# Changing a minibinder against a nuclear transport factor 2 family protein

The target is a nuclear transport factor 2 family protein from Mucilaginibacter sp. 21P.

Target sequence: MEYNTGTTSTKEVIKDFYNALASRNTKMIAGIFATNIDWLIPGDQALAPWLGYRSTPEEVKDFFDMLLDNIESKAFEIEHLITDGDFGVVTGKFVSTMLATGKDYSSPFSAHFRIEDGLIVYYRFLEDSYALVKALTPDQQ

Starting minibinder: GFPIAVDDDGNLYVYLSDHDRADELTEDDVREQFIARGVDPDDVDVAAAWRKALAALRRMRRILRQ

All structures and binding changes here come from a computer model's assessment of predicted interfaces, not from measurements.

## Step 1: Y13D

What happens when Tyr13, on the binder's second strand, becomes aspartate?

Predicted binding is weaker. The tyrosine lies against target Ala75, Lys93, Phe94 and Val95, and with aspartate the model finds no reliable placement for the binder. A short, charged side chain probably cannot cover this largely nonpolar patch.

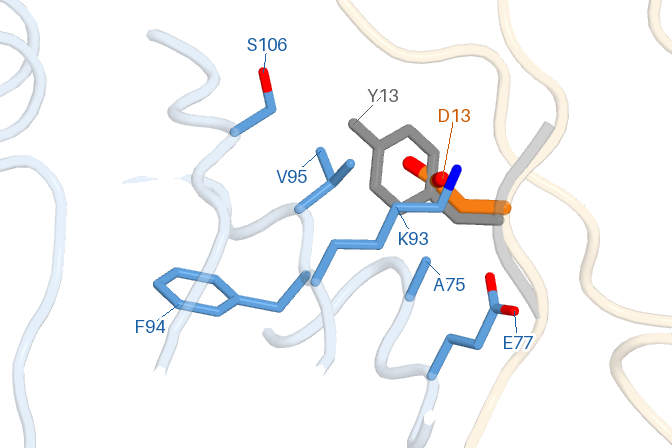
Y13D near target Ala75, Lys93, Phe94 and Val95, with the old side chain gray, the new one orange and target residues blue. The close-ups each come from a single predicted structure, whose polar contacts are dashed; the text goes by what most predictions agree on, which may be fewer bonds.

## Step 2: V14Q and M60L

How does the binder fare with glutamine at loop position 14 and leucine at position 60 in its second helix?

The pair is predicted to weaken binding greatly. Originally, Val14 makes a backbone hydrogen bond with target Phe76 and touches Glu77, while Met60 rests on Glu77 and Ile78. The variant's binding mode is uncertain, and neither change can be blamed individually.

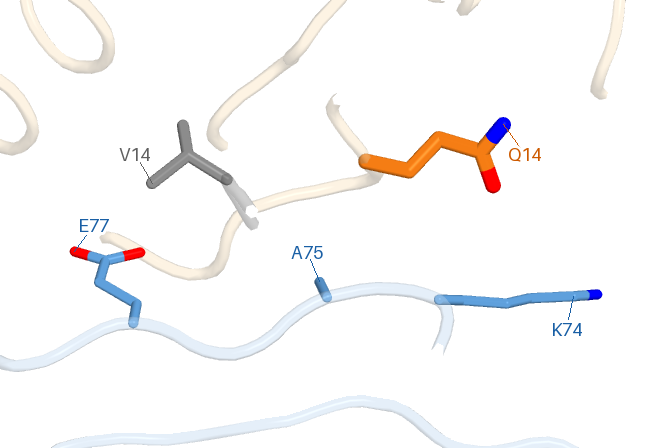
V14Q, overlaid on the earlier pose, near target Lys74, Ala75 and Glu77.

## Step 3: R65K

Does exchanging arginine for lysine at the binder's C-terminal end matter?

Predicted binding is essentially unchanged. Both residues hydrogen-bond to target Lys15 through their backbone, which probably explains the tolerance. The starting design remains the running best.

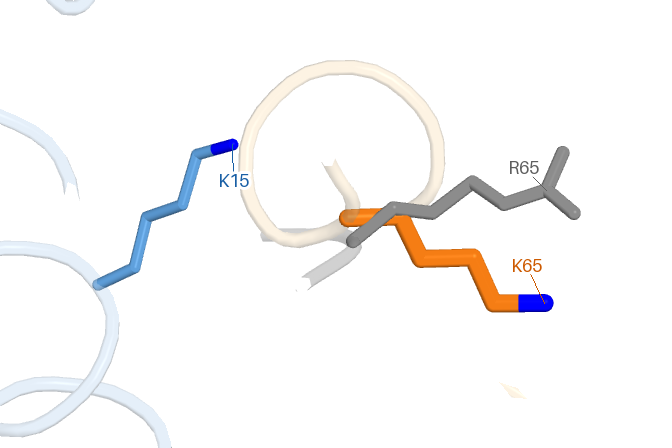
R65K beside target Lys15.

## Step 4: Y13K

What does lysine do in place of binder Tyr13?

It is disfavored by the calculation. The tyrosine's contacts around target Phe94 and Val95 give way to an uncertain pose. Since both charges fare poorly here, the broad ring is probably what this patch needs.

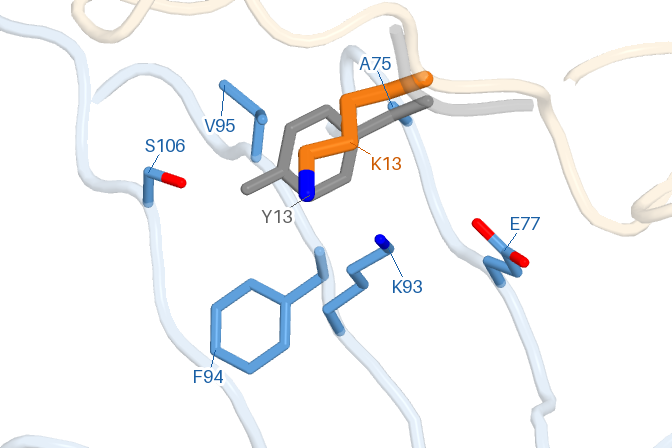
Y13K near target Ala75, Lys93, Phe94 and Val95.

## Step 5: Y15D

What follows when the binder's loop residue Tyr15 becomes aspartate?

Predicted binding is much stronger, and this design becomes the running best. Tyrosine hydrogen-bonds to target Arg24 and lies along Ser73, Lys74 and Ala75. Aspartate keeps only the Ala75 contact but adds a hydrogen bond to the backbone of Phe76. A short hydrogen-bond acceptor seems well suited to this strand.

Elsewhere, binder Val14 loses its backbone bond with Phe76, binder Asp7 gains a hydrogen bond to target Ser106, and binder Asp8 comes close to the like-charged target Asp104.

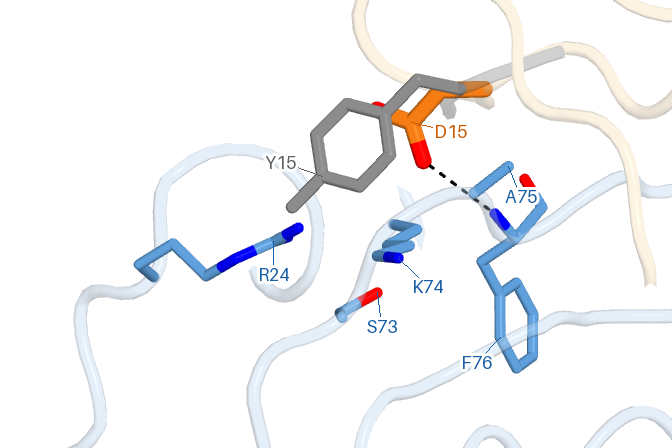
Y15D among target Arg24, Ser73, Lys74, Ala75 and Phe76.

## Step 6: H19Y and Q33A

What is the effect of tyrosine at binder loop position 19 together with alanine at position 33 in the first helix?

The combination is predicted to strengthen binding, and both changes enter the running best. His19 only grazes target Asn19, whereas tyrosine hydrogen-bonds to it. Binder Asp8 also no longer sits close to target Asp104. Position 33 makes no lasting target contact in either form, so the new bond is a plausible explanation, though neither change is tested alone.

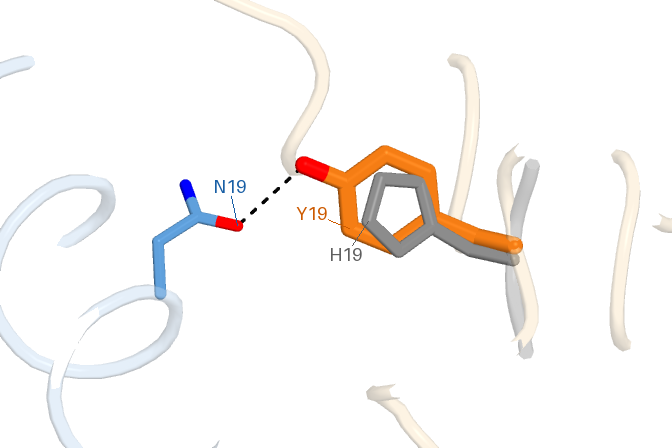
H19Y beside target Asn19.

## Step 7: L16E and I63A

How do glutamate at binder loop position 16 and alanine at position 63 in the second helix affect the design?

Together they are heavily disfavored by the calculation. In the running best, Leu16 nestles against target Tyr18, Ala22 and Phe76, and Ile63 meets Ile78, His80 and Leu81. The variant cannot be placed reliably. Lost hydrophobic packing is a likely cause, but this step cannot apportion it.

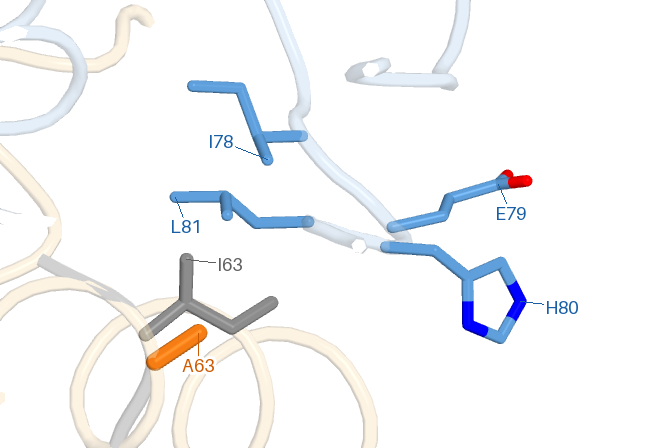
I63A, overlaid on the earlier pose, near target Ile78, Glu79, His80 and Leu81.

## Step 8: L64P

What if Leu64, at the end of the binder's second helix, becomes proline?

Predicted binding is far weaker. Leucine touches target Lys15 and Ile78, and its backbone hydrogen-bonds to target Asn19. With proline, no dependable pose emerges. Proline lacks an amide hydrogen and restricts the backbone, so it may distort the helix end as well as remove packing.

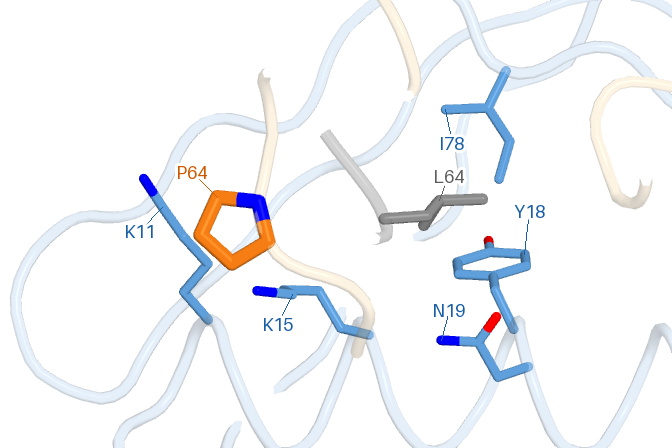
L64P, overlaid on the earlier pose, near target Lys15, Tyr18, Asn19 and Ile78.

## Step 9: L16A and Y19L

What comes of placing alanine at 16 and leucine at 19 in the binder's loop?

These changes are predicted to weaken binding. Ala16 keeps the backbone bond with target Phe76 but loses leucine's packing against Tyr18, Ala22 and Phe76. Leu19 loses tyrosine's hydrogen bond to target Asn19. Binder Leu64 also loses its bond to Asn19, and binder Asp8 again approaches target Asp104. Either change could be responsible.

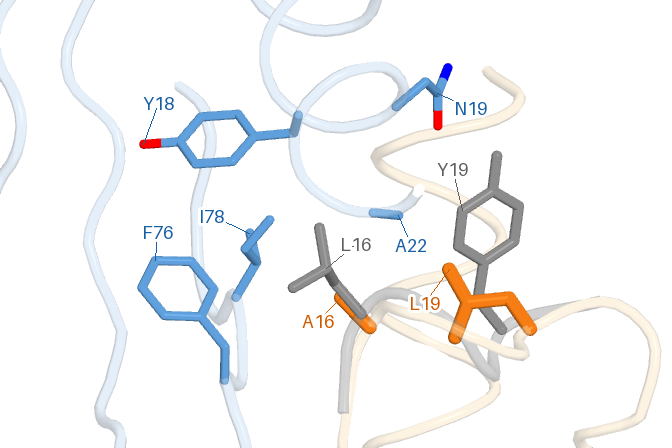
L16A and Y19L near target Tyr18, Asn19, Ala22, Phe76 and Ile78.

## Step 10: L16M

How does methionine compare with leucine at binder position 16?

The calculation rates them about equally, so Leu16 stays. Methionine preserves the backbone bond and the contacts with target Tyr18, Ala22 and Phe76, and also reaches Leu21 and Ile78. Either hydrophobic side chain appears to fill the site adequately, and the extra reach brings no clear gain.

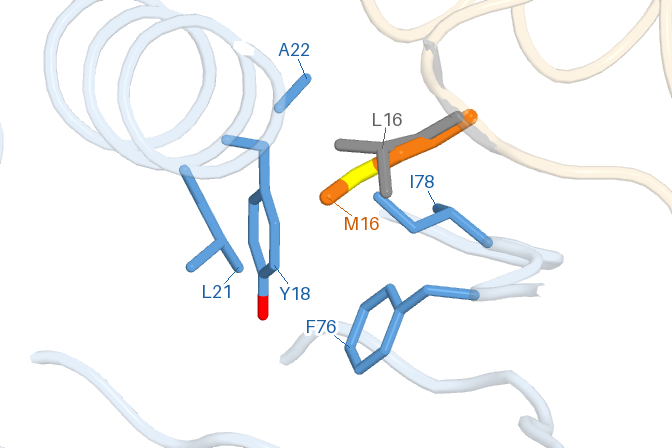
L16M among target Tyr18, Leu21, Ala22, Phe76 and Ile78.

## Step 11: M60F

What does phenylalanine do in place of the binder's helical Met60?

It is predicted to weaken binding sharply. Methionine lies against target Glu77 and Ile78, while the variant has no well-defined pose. Leucine here also belonged to a disfavored pair, so the site may need methionine's flexible, unbranched shape as well as its hydrophobicity.

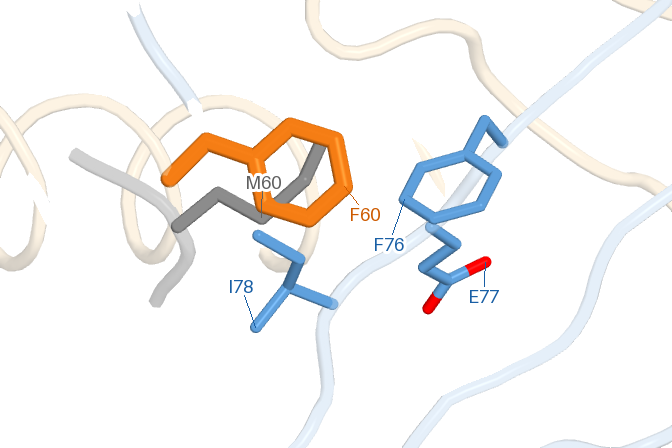
M60F near target Phe76, Glu77 and Ile78.

## Step 12: D15L

What happens when binder Asp15 becomes the similarly sized leucine?

Predicted binding is much weaker. Leucine touches target Lys74 and Ala75, but its side chain cannot hydrogen-bond to the Phe76 backbone. Binder Val14 regains its bond with Phe76, while binder Asp7 and Leu12 lose theirs to target Ser106 and Lys93. Added nonpolar contact apparently cannot replace aspartate's bond.

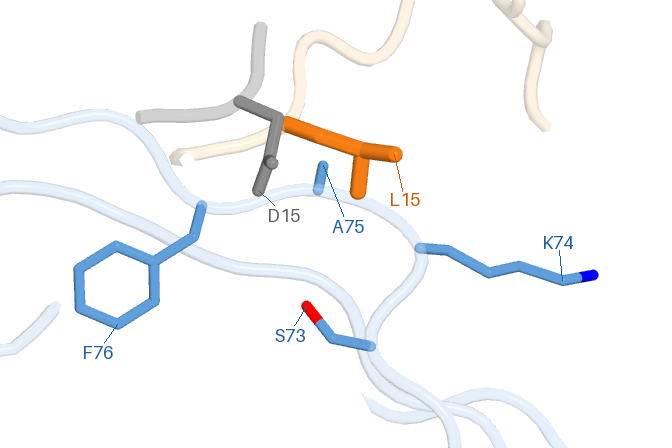
D15L near target Ser73, Lys74, Ala75 and Phe76.

## Step 13: L16E

How does glutamate at binder position 16 fare by itself?

The calculation disfavors it. Glutamate keeps the backbone bond with target Phe76, touches Ala22 and Ile78, and hydrogen-bonds to the Ala22 backbone. However, leucine's packing against Tyr18 and Phe76 is gone, and a charge in this hydrophobic site is probably costly. The setback is smaller than in step 7, suggesting that I63A does additional harm there.

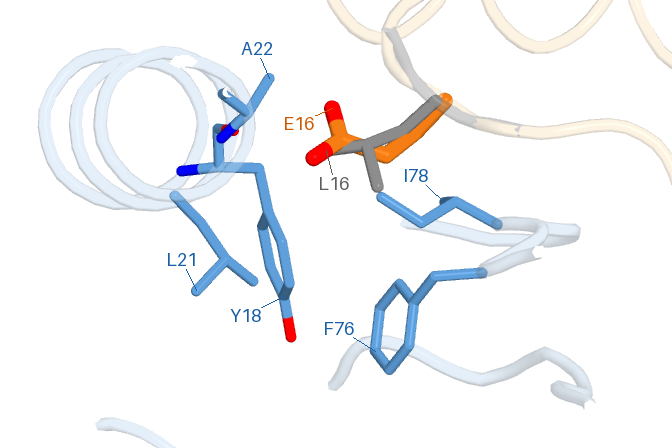
L16E among target Tyr18, Leu21, Ala22, Phe76 and Ile78.

## Step 14: P3N

What is the effect of asparagine replacing Pro3, near the binder's N-terminus?

This change is predicted to strengthen binding and joins the running best. Proline has no persistent target contact, and asparagine only brushes target Lys74 and Ala75. Binder Ala5 shifts from target Lys74 to Val95, and binder Asp7 loses contact with target Ser106. These contacts do not clearly explain the gain.

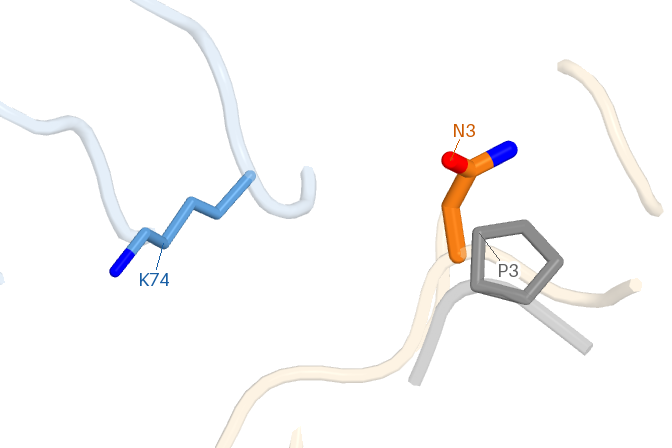
P3N beside target Lys74.

## Step 15: D15P

How does proline perform in place of binder Asp15?

It is strongly disfavored by the calculation. Proline makes only glancing contact with target Ala75 and Phe76, without aspartate's hydrogen bond. Binder Gln66 also loses its bond to target Asp16. Binder Val14 again bonds with Phe76 and binder Leu16 gains contacts, but these apparently do not compensate.

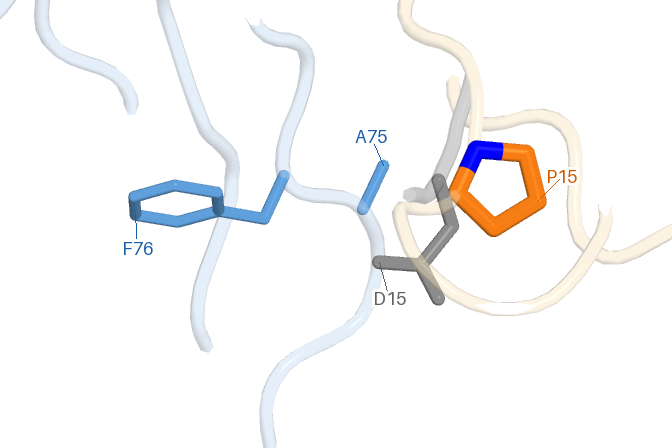
D15P near target Ala75 and Phe76.

## Step 16: D15Y

What does restoring the original tyrosine at binder position 15 do?

Predicted binding becomes far weaker. The ring rests on target Ala75 and Phe76, but aspartate's hydrogen bond is lost, as is the bond from binder Leu12 to target Lys93. Binder Val14 recovers its bond with Phe76, as it does with leucine and proline. The pattern suggests that this target strand is better served by aspartate's side chain.

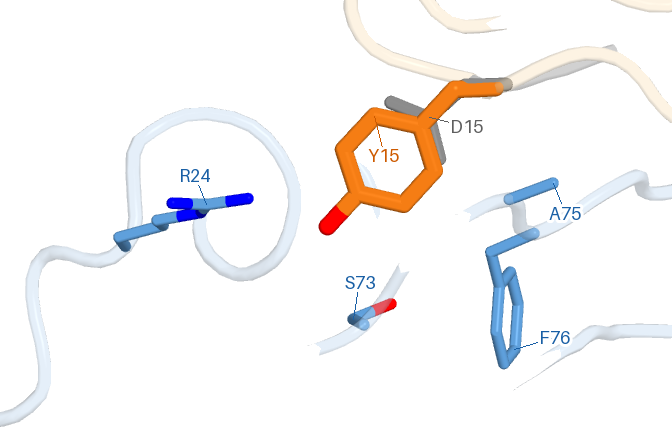
D15Y near target Arg24, Ser73, Ala75 and Phe76.

## Step 17: D15L and M60F

What happens when the binder carries both Leu15 and Phe60?

The pair is predicted to weaken binding greatly. The variant gives up Asp15, which bonds to target Phe76, and Met60, which contacts target Glu77 and Ile78, and its placement is uncertain. Each change alone was strongly disfavored on the previous running best, and neither appears to rescue the other.

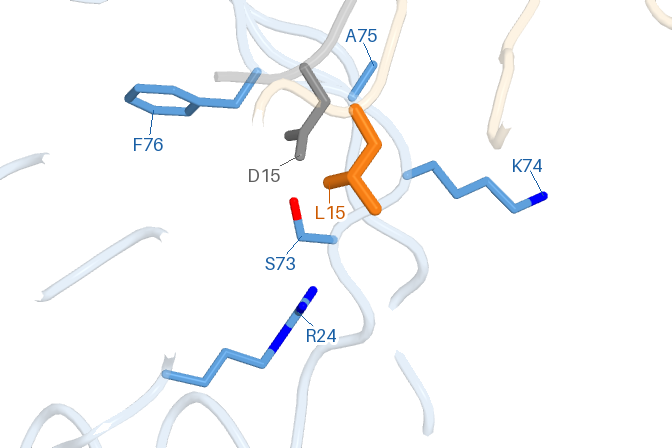
D15L near target Arg24, Ser73, Lys74, Ala75 and Phe76.

## What the predictions favor for this target

The best design overall comes from step 14 and carries P3N, Y15D, H19Y and Q33A. Its modelled interface is confident, and its predicted binding is much stronger than the starting design's.

Final minibinder: GFNIAVDDDGNLYVDLSDYDRADELTEDDVREAFIARGVDPDDVDVAAAWRKALAALRRMRRILRQ

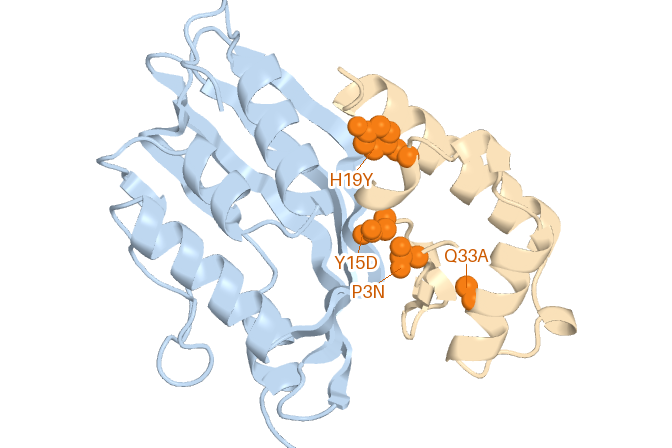
The final complex, with the target pale blue, the binder pale orange and side chains that differ from the start as orange spheres.

The predictions favor a binder whose residues 13 to 16 fit closely against the target's strands. Position 13 suits an aromatic ring over target Lys93, Phe94 and Val95. Position 15 suits aspartate, hydrogen-bonded to the Phe76 backbone, and position 16 takes leucine or methionine against target Tyr18, Ala22 and Phe76. Binder Val14 and Leu16 add backbone bonds to target Glu77 and Phe76.

The binder's second helix supplies hydrophobic Met60, Ile63 and Leu64 around target Ile78. Position 65 binds through its backbone and accepts arginine or lysine. Asparagine at 3 is favored for unclear reasons, and tyrosine at 19, bonded to target Asn19, is supported only in combination with Ala33.

The calculation argues against aspartate or lysine at 13, tyrosine, leucine or proline at 15, glutamate at 16, phenylalanine at 60 and proline at 64.